The target was a CheY chemotaxis protein or CheY-like receiver (REC) domain from Hyphomicrobiales.

Target sequence: MISSSTGIILVVEDEPILRMVMSDQLGDLGFTTIEAEDASAALPVLAGDLPIALMITDVELPGMDGRALAERALALRPSLGILFSTGDVAGIRLWPGFDPATMQAIGKPFEVKDLVAAMTALIKQPLEAAGEGQ

Starting antibody Fv (each chain numbered sequentially; H: marks heavy-chain residues, L: light-chain residues, and no prefix the target's): VH: EVQLVESGGGLVQPGGSLRLSCAASGFDFDGSFMHWVRQAPGKGLEWVAYIFVGLDRKYYADSVKGRFTISADTSKNTAYLQMNSLRAEDTAVYYCARQDFYYGDVPTGIQYWGQGTLVTVSS VL: DIQMTQSPSSLSASVGDRVTITCRASQSIIHRLAWYQQKPGKAPKLLIYSAFNLQSGVPSRFSGSRSGTDFTLTISSLQPEDFATYYCQQKYSTRRTFGQGTKVEIK

A model of the two together, with the target as the first chain:
């Protein structure tokens, strides 16, 4: 069973091609995405009223990095899931602000099945309910 | 090397049923997007359905919804298209195709296609 | 469903010509459009994904662009192997739709 009010995913990625690719893939899984190239584009979305189920953010962003962004996002939305996309998974897991109750990390490069597994751990509703089915 | 081999096409009467198979090799079938795309003789491409293997996420074109069922068997690395209540307008070459995703340096379009299998629906 | 209106339906061109093919979506699809090439008797081949990005192994003479709901495939200098039919496909909706195709023929 799908709820149309769930499944908005905020994608924060400064590389345009990577941002487009992530958004395309999430759309293929049935999610609505909002793209942001950096924290300054992401924060107004997080401060607004849209039902954001998950933020996927690169760690290395220009200006405010993904860790600082995640802290601000959780201040605005305490139950928001945060998925870090990074080349250094070990580094993000050693970060003192990393909270496995709301955060996961996935190592670039990754496959769709790895993305789905990480998202399932963060989104409290079953992903498989989004399809039309038959 | 990615390979997709369709089978199960043939001649069938209107109202009949047919099951197409797509045997896949050379990639991790579990966690793949598998598509069926058809092309009537002399006509353009028509997307039919896709499934994300590993979740029960299936999507259909309006023209086939309720009549066709896409499925996958990960133990056999095979996708299927069950076609029921066939009509003359379902006559086409049916392609099995794979959409890949590998975040970092791989595109999201349909990169791999089989050679197609012909389905002819005529009385 | 999202309608993709492709134009022209066919064109004739010579080797070396600049060729432009347009695809218009019936609604915003952001960048979620792909371009495919198909030669007679063959399966389609992906050229462009996400409206702009060249698939690996596709020559740099191919490019994609977007203005609102209008998408363009450009071949900067047509080669003999480029005589084919070209299709756009929107990926915005989980229910995909193709354009009707553009046949590029030798003049």
């Amino acid at each position: 069973m799908i709820s149309s009010s769930t499944g908005i995913i905020l994608v924060v990625e400064d590389e345009p091609i990577l941002r487009m690719v992530m958004s395309d893939q999430l759309g293929d899984l049935g999610f609505t995405t909002i793209e942001a190239e950096d924290a300054s584009a992401a924060l107004p979305v997080l401060a607004g009223d849209l039902p954001i189920a998950l933020m996927i953010t690169d760690v290395e962003l220009p200006g405010m990095d993904g860790r600082a962004l995640a802290e601000r996002a959780l201040a605005l939305r305490p139950s928001l899931g945060i998925l870090f996309s990074t080349g250094d998974v070990a580094g993000i897991r050693l970060w003192p602000g990393f909270d496995p109750a709301t955060m996961q990390a996935i190592g670039k490069p990754f496959e769709v099945k790895d993305l789905v597994a990480a998202m399932t751990a963060l989104i409290k509703q079953p992903l498989e309910a989004a399809g039309e089915g038959q | 090397e990615v390979q997709l081999v369709e089978s199960g096409g043939g001649l069938v009467q209107p109202g009949g049923s047919l099951r197409l198979s797509c045997a896949a090799s050379g990639f991790d079938f579990d966690g793949s997007f598998m598509h069926w795309v058809r092309q009537a003789p002399g006509k353009g491409l028509e997307w039919v359905a896709y499934i994300f293997v590993g979740l029960d996420r299936k999507y259909y074109a309006d023209s086939v919804k309720g009549r066709f069922t896409i499925s996958a068997d990960t133990s056999k690395n095979t996708a299927y298209l069950q076609m029921n209540s066939l009509r003359a307008e379902d006559t086409a070459v049916y392609y099995c195709a794979r959409q890949d995703f590998y975040y970092g340096d791989v595109p999201t379009g349909i990169q791999y296609w089989g050679q197609g299998t012909l389905v002819t629906v005529s009385s | 469903d999202i309608q993709m209106t492709q134009s022209p339906s066919s064109l004739s061109a010579s080797v070396g010509d600049r060729v432009t093919i347009t695809c218009r979506a019936s609604q915003s699809i952001i960048h979620r459009l792909a371009w495919y090439q198909q030669k007679p008797g063959k399966a389609p081949k992906l050229l462009i994904y996400s409206a702009f990005n060249l698939q690996s192994g596709v020559p740099s003479r191919f490019s994609g662009s977007r203005s609102g709901t209008d998408f363009t495939l450009t071949i900067s200098s047509l080669q003999p192997e480029d005589f084919a039919t070209y299709y756009c496909q929107q990926k915005y909706s989980t229910r995909r739709t193709f354009g009707q195709g553009t046949k590029v023929e030798i003049k």

All structures and binding effects described here were model predictions, not experimental findings.

The first candidate carried H:Tyr102Phe/H:Ile110Leu, and predicted affinity was maintained. In CDR-H3, H:Tyr102 had packed against Pro109 and Glu111, whereas phenylalanine only grazed the target, suggesting that this packing contributed little. H:110 made no steady contact as either residue. The starting design remained the parent.

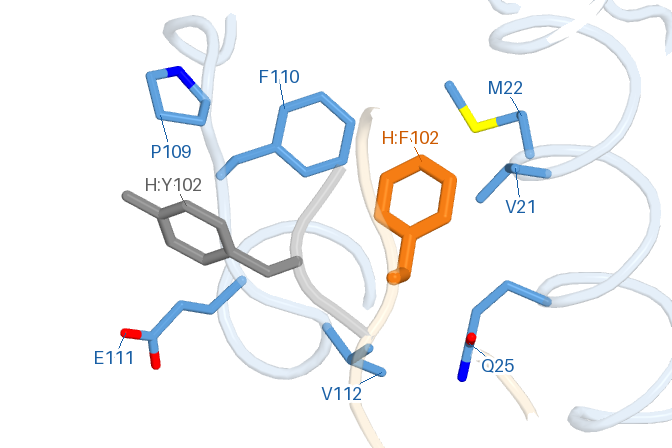
H:Tyr102Phe near target Gln25, Pro109 and Glu111, with the old side chain gray, the new one orange and target residues blue. Each close-up shows one of several predicted models, with close polar atoms joined by dashes; the description keeps to bonds found in a majority of the models.

When edited by H:Lys58Thr/L:Arg95Pro, the binder was predicted to bind far less strongly. H:Lys58 in CDR-H2 had formed a backbone hydrogen bond with Gly133, and L:Arg95 in CDR-L3 a salt bridge with Glu132. Proline removed that charge and may have distorted the loop, but the candidate could not be placed reliably on the target.

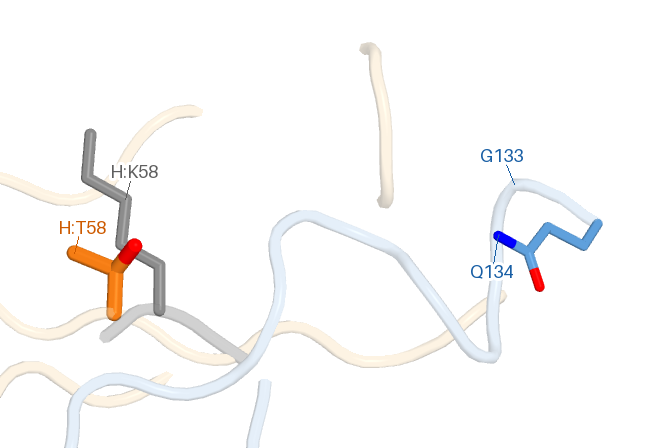
H:Lys58Thr beside target Gly133 and Gln134.

H:Arg57Ser/H:Tyr102Asn yielded a binder modelled as equivalent to the parent. Serine lost the hydrogen bonds from H:Arg57, in CDR-H2, to the Leu29 and Leu127 backbones, and asparagine only brushed Pro109 and Phe110. New contacts between H:Tyr59 and Ala130 may have compensated. Neither edit was kept.

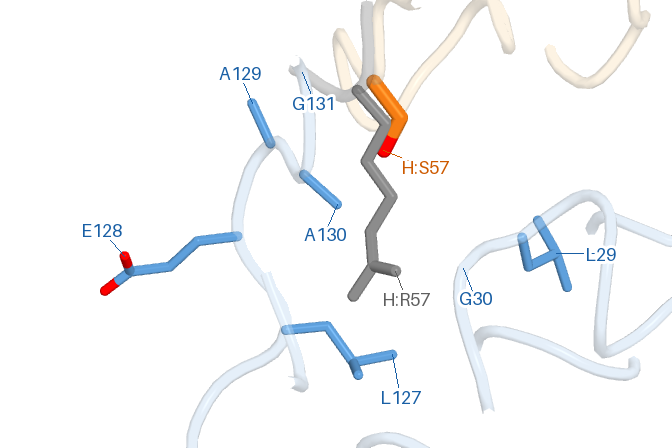
H:Arg57Ser near target Leu29, Leu127 and Ala130.

Once H:Gly54Leu was made, the binder was expected to grip the target more tightly. Glycine at this CDR-H2 position had made no steady contact, while leucine packed against helical Lys113 and Val116. H:Phe101 also reached Leu29 and Leu115. The added nonpolar packing apparently outweighed a lost salt bridge between H:Asp28 and Lys113, and this candidate became the parent.

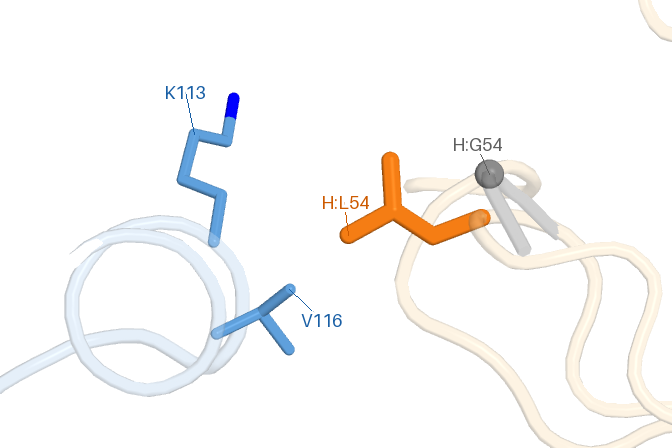
H:Gly54Leu beside target Lys113 and Val116.

For H:Tyr102Gly/H:Gly104Ser, the computed call was improved binding. H:102 retained the backbone hydrogen bond to Gln25 that it had acquired in the parent, an interaction requiring no side chain. Serine packed on Leu18, which H:Gly104 had only grazed, and H:Tyr103 exchanged contacts with Glu13 and Met22 for packing on Pro109. The loop may have settled more easily without the ring at H:102. Both edits were carried forward.

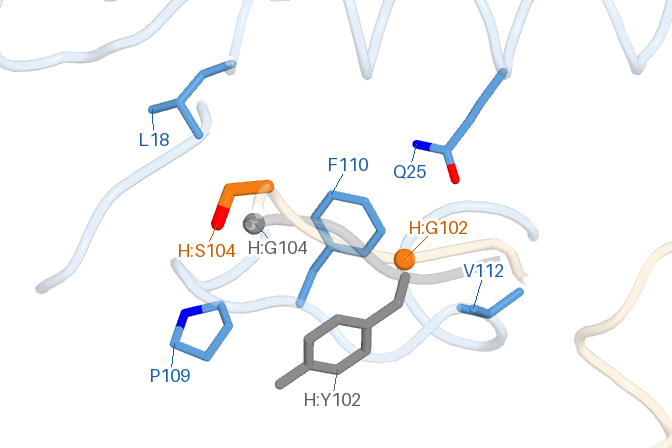
H:Tyr102Gly/H:Gly104Ser near target Leu18 and Gln25.

With H:Tyr50Phe, predicted affinity worsened. This CDR-H2 tyrosine had packed on Asp28 and hydrogen-bonded to its backbone, but phenylalanine scarcely reached it. H:Tyr59 also lost its bond to the Leu29 backbone. Since only a hydroxyl was removed, that group probably anchored the loop against the end of the target helix.

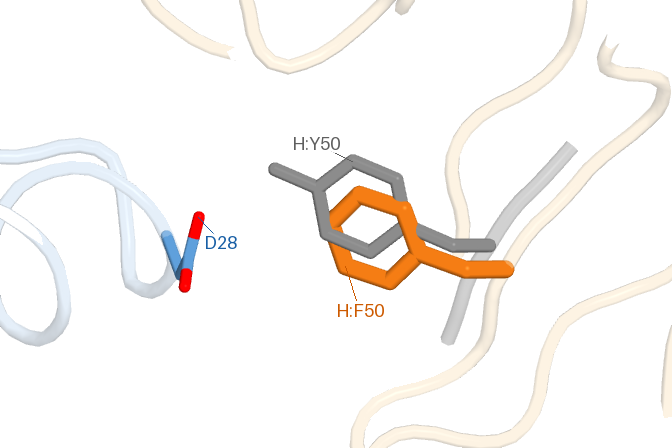
H:Tyr50Phe beside target Asp28.

After editing by H:Phe52Trp/H:Phe101Ile, the binder was predicted to bind less strongly. Tryptophan preserved the packing of H:52, in CDR-H2, on Leu29 and Val116. H:Phe101 had lain against Gln25, Leu29, Val112 and Leu115, whereas isoleucine only skimmed Val112. Poorer filling of this largely hydrophobic site between two helices was a plausible cause, although the edits were not separated.

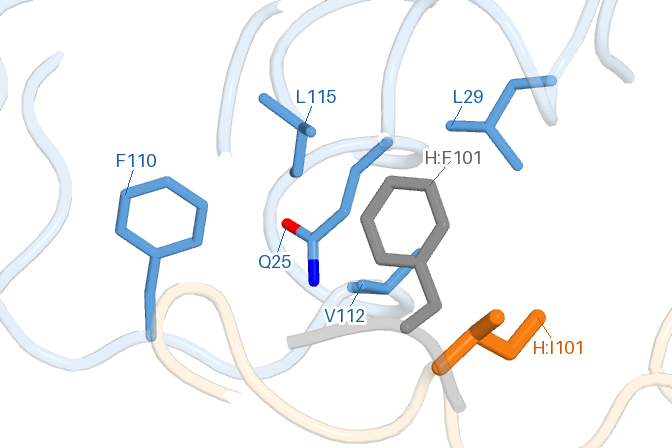
H:Phe101Ile among target Gln25, Leu29, Val112 and Leu115.

H:Asp100Gly/H:Ser104Gly, both in CDR-H3, yielded a tighter predicted binder and were carried forward. H:100 made only glancing contact with Gln25 before and after. Restoring glycine at H:104 gave up the packing on Leu18, while H:Asp105 gained packing on Ile17. These contacts explained little; greater loop freedom, or one fewer negative charge near an acidic surface, may have helped.

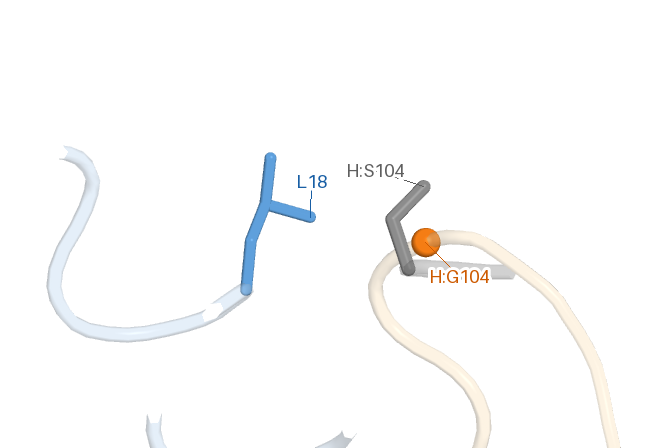
H:Ser104Gly beside target Leu18.

Once H:Tyr103Lys/L:Arg32Tyr were introduced, the modelled grip was far looser than the parent's. Lysine still contacted Pro109 and Phe110 but left Lys108, which the CDR-H3 tyrosine had covered and which a positive charge might repel. In CDR-L1, tyrosine hydrogen-bonded to Thr33 and the Ser23 backbone but could not reproduce the salt bridge from L:Arg32 to Asp24.

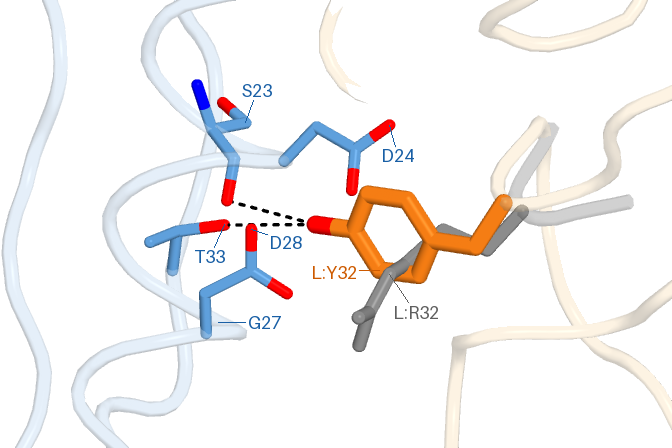
L:Arg32Tyr near target Ser23, Asp24 and Thr33.

The computed call for H:Tyr59Asn/H:Gly102His was greatly weakened binding. H:Tyr59 in CDR-H2 had hydrogen-bonded to the Leu29 backbone and packed on Glu132; the shorter asparagine made no steady contact. Histidine kept the backbone bond to Gln25, but H:Tyr50 lost its hold on Asp28. Both lost CDR-H2 anchoring and added bulk in CDR-H3 could have contributed.

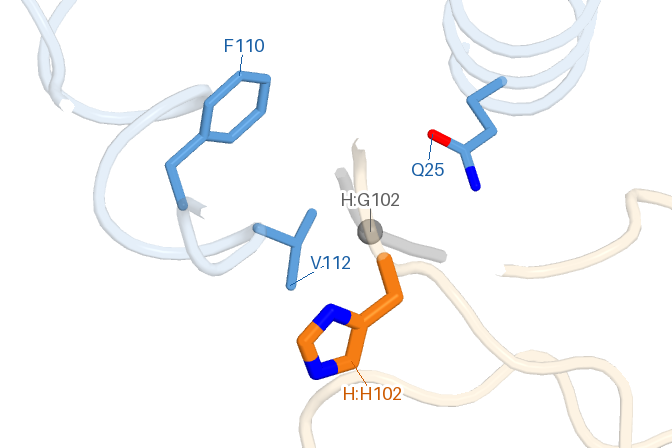
H:Gly102His near target Gln25, Phe110 and Val112.

With H:Leu55Tyr/H:Gln99Asp, predicted affinity fell sharply. Tyrosine at H:55, in CDR-H2, kept the packing on Val116 and Leu127 but lost Glu128. H:Gln99 in CDR-H3 had hydrogen-bonded to Asp28, and aspartate instead placed a negative charge beside that carboxylate. Repulsion was the likelier explanation, though it was not tested alone.

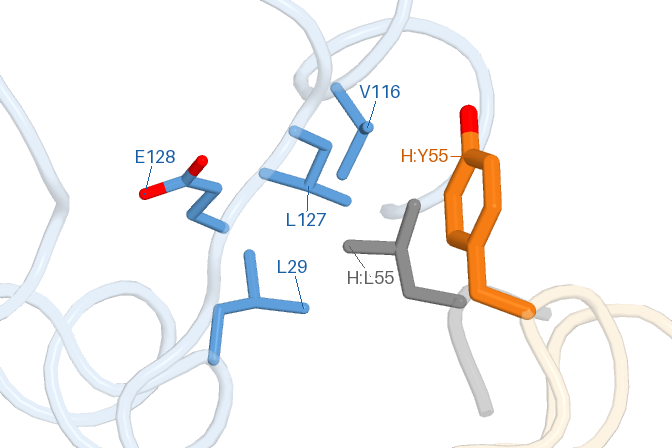
H:Leu55Tyr near target Val116, Leu127 and Glu128.

When edited by H:Leu54Gly/L:Arg32Tyr, the binder was expected to bind less strongly. Glycine abandoned the packing on Lys113 and Val116, undoing an edit that had been favorable by itself. Tyrosine still packed on Asp24 but formed no salt bridge, and L:His31 lost its hydrogen bond to the same residue. A new salt bridge from L:Lys91 to Asp24 apparently did not make up the difference.

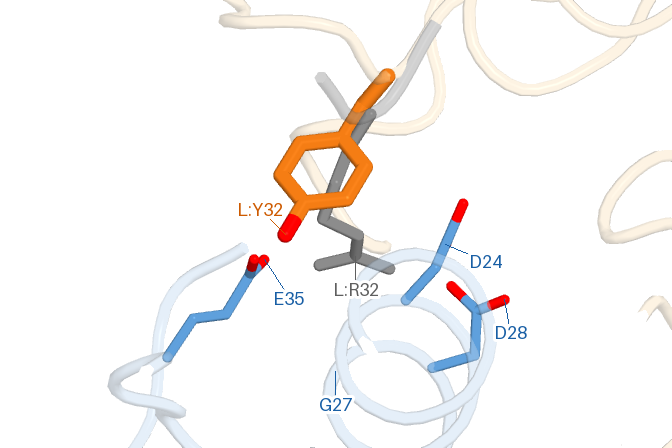
L:Arg32Tyr near target Asp24, Asp28 and Glu35.

H:Gly102Ser/L:Tyr49Trp gave a looser predicted binder. Serine retained the backbone bond to Gln25, and the larger framework tryptophan packed on Val21, which tyrosine had only brushed. Elsewhere, packing on Ile17, Glu128 and Glu132 was lost. The contacts at the edited positions did not account for the decline.

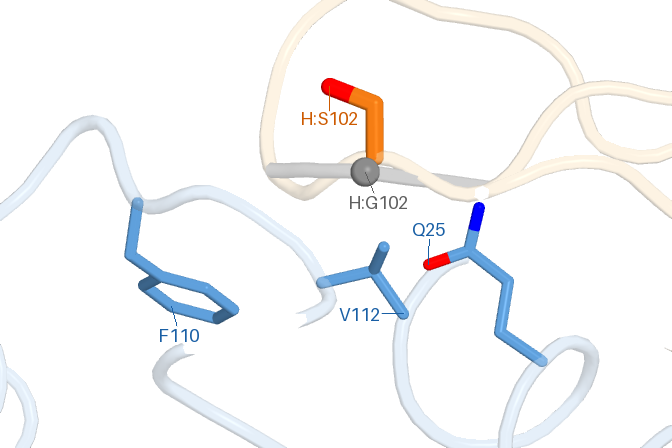
H:Gly102Ser near target Gln25, Phe110 and Val112.

Once H:Gly102Tyr/H:Ile110Leu were made, the expected grip was much looser. The restored tyrosine packed on Pro109 but lost the backbone bond to Gln25, and H:Asp105 left Ile17. H:110 again made no steady contact. Because H:Ile110Leu had earlier appeared in a neutral candidate, the ring at H:102 was the more probable cause.

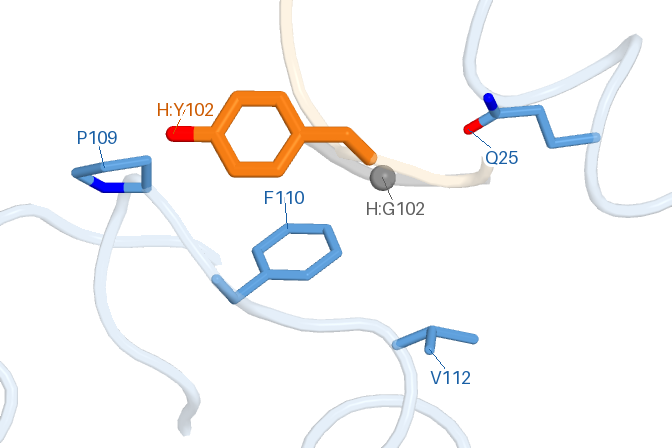
H:Gly102Tyr near target Gln25 and Pro109.

For H:Arg57Ser/H:Thr108Ile, computed binding was greatly weakened. Serine again lost the bonds to the Leu29 and Leu127 backbones, and this time H:Tyr59 also released Leu29. Isoleucine in CDR-H3 packed on Val21 and Asp24 as threonine had, but set a wholly nonpolar side chain against a carboxylate. Since H:Arg57Ser had been tolerated in an earlier pairing, the loss may have reflected either the changed context or the isoleucine.

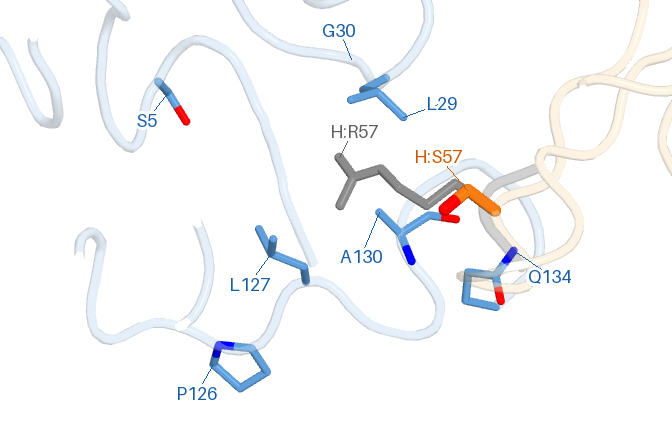
H:Arg57Ser near target Leu29, Leu127 and Ala130.

With H:Phe52Ile/H:Gly102Ala, predicted affinity dropped steeply. Isoleucine still packed on Leu29, as phenylalanine had, but nearby H:Leu55 lost Val116 and Leu127. Alanine lost the backbone bond to Gln25. Small shifts in both loops may have been responsible.

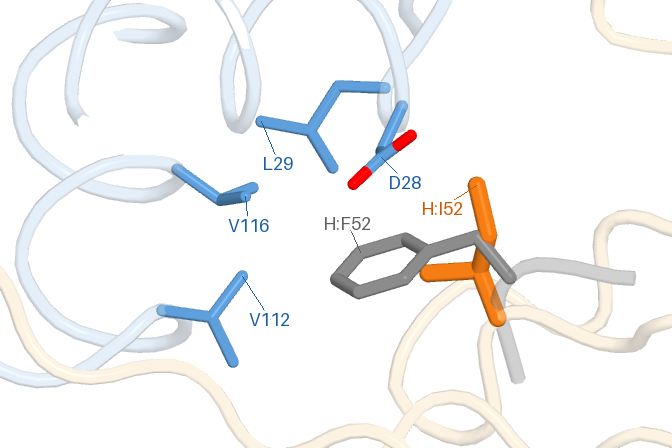
H:Phe52Ile near target Leu29, Val112 and Val116.

The best design overall was the eighth candidate, which differed from the start by H:Gly54Leu/H:Asp100Gly/H:Tyr102Gly. It was predicted to bind far better than the starting Fv, with a confidently modelled interface.

Final sequence: VH: EVQLVESGGGLVQPGGSLRLSCAASGFDFDGSFMHWVRQAPGKGLEWVAYIFVLLDRKYYADSVKGRFTISADTSKNTAYLQMNSLRAEDTAVYYCARQGFGYGDVPTGIQYWGQGTLVTVSS VL: DIQMTQSPSSLSASVGDRVTITCRASQSIIHRLAWYQQKPGKAPKLLIYSAFNLQSGVPSRFSGSRSGTDFTLTISSLQPEDFATYYCQQKYSTRRTFGQGTKVEIK

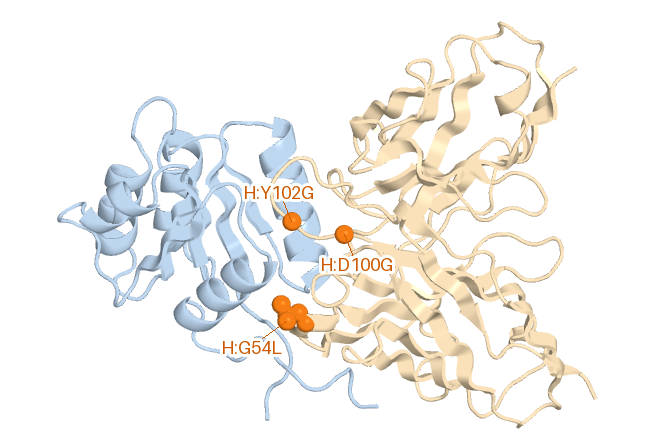
The whole final complex, with the target pale blue, the binder pale orange and side chains differing from the start as orange spheres.

Overall, the predictions favored hydrophobic coverage of Leu29, Val112, Leu115 and Val116, supplied by phenylalanine at H:52 and H:101 and leucine at H:54 and H:55. Around the acidic helix face they favored positive charges and hydrogen-bond donors: L:Arg32, L:His31 and L:Ser50 at Asp24, and L:Lys91, L:Arg96 and H:Gln99 at Asp28. Long polar side chains at H:Tyr50, H:Arg57 and H:Tyr59 reached the backbone of Asp28 and Leu29. In CDR-H3, the preferred arrangement combined glycines at H:100, H:102 and H:104 with tyrosine at H:103, lying across Lys108 to Phe110.

The predictions argued against removing the H:Tyr50 hydroxyl, placing negative charge beside Asp28, giving up the positive charges at L:32 or L:95, shrinking the aromatic anchors, or returning a side chain to H:102. Only leucine at H:54 and tyrosine at H:50 were supported by single edits; the other preferences were inferred from paired edits or modelled contacts.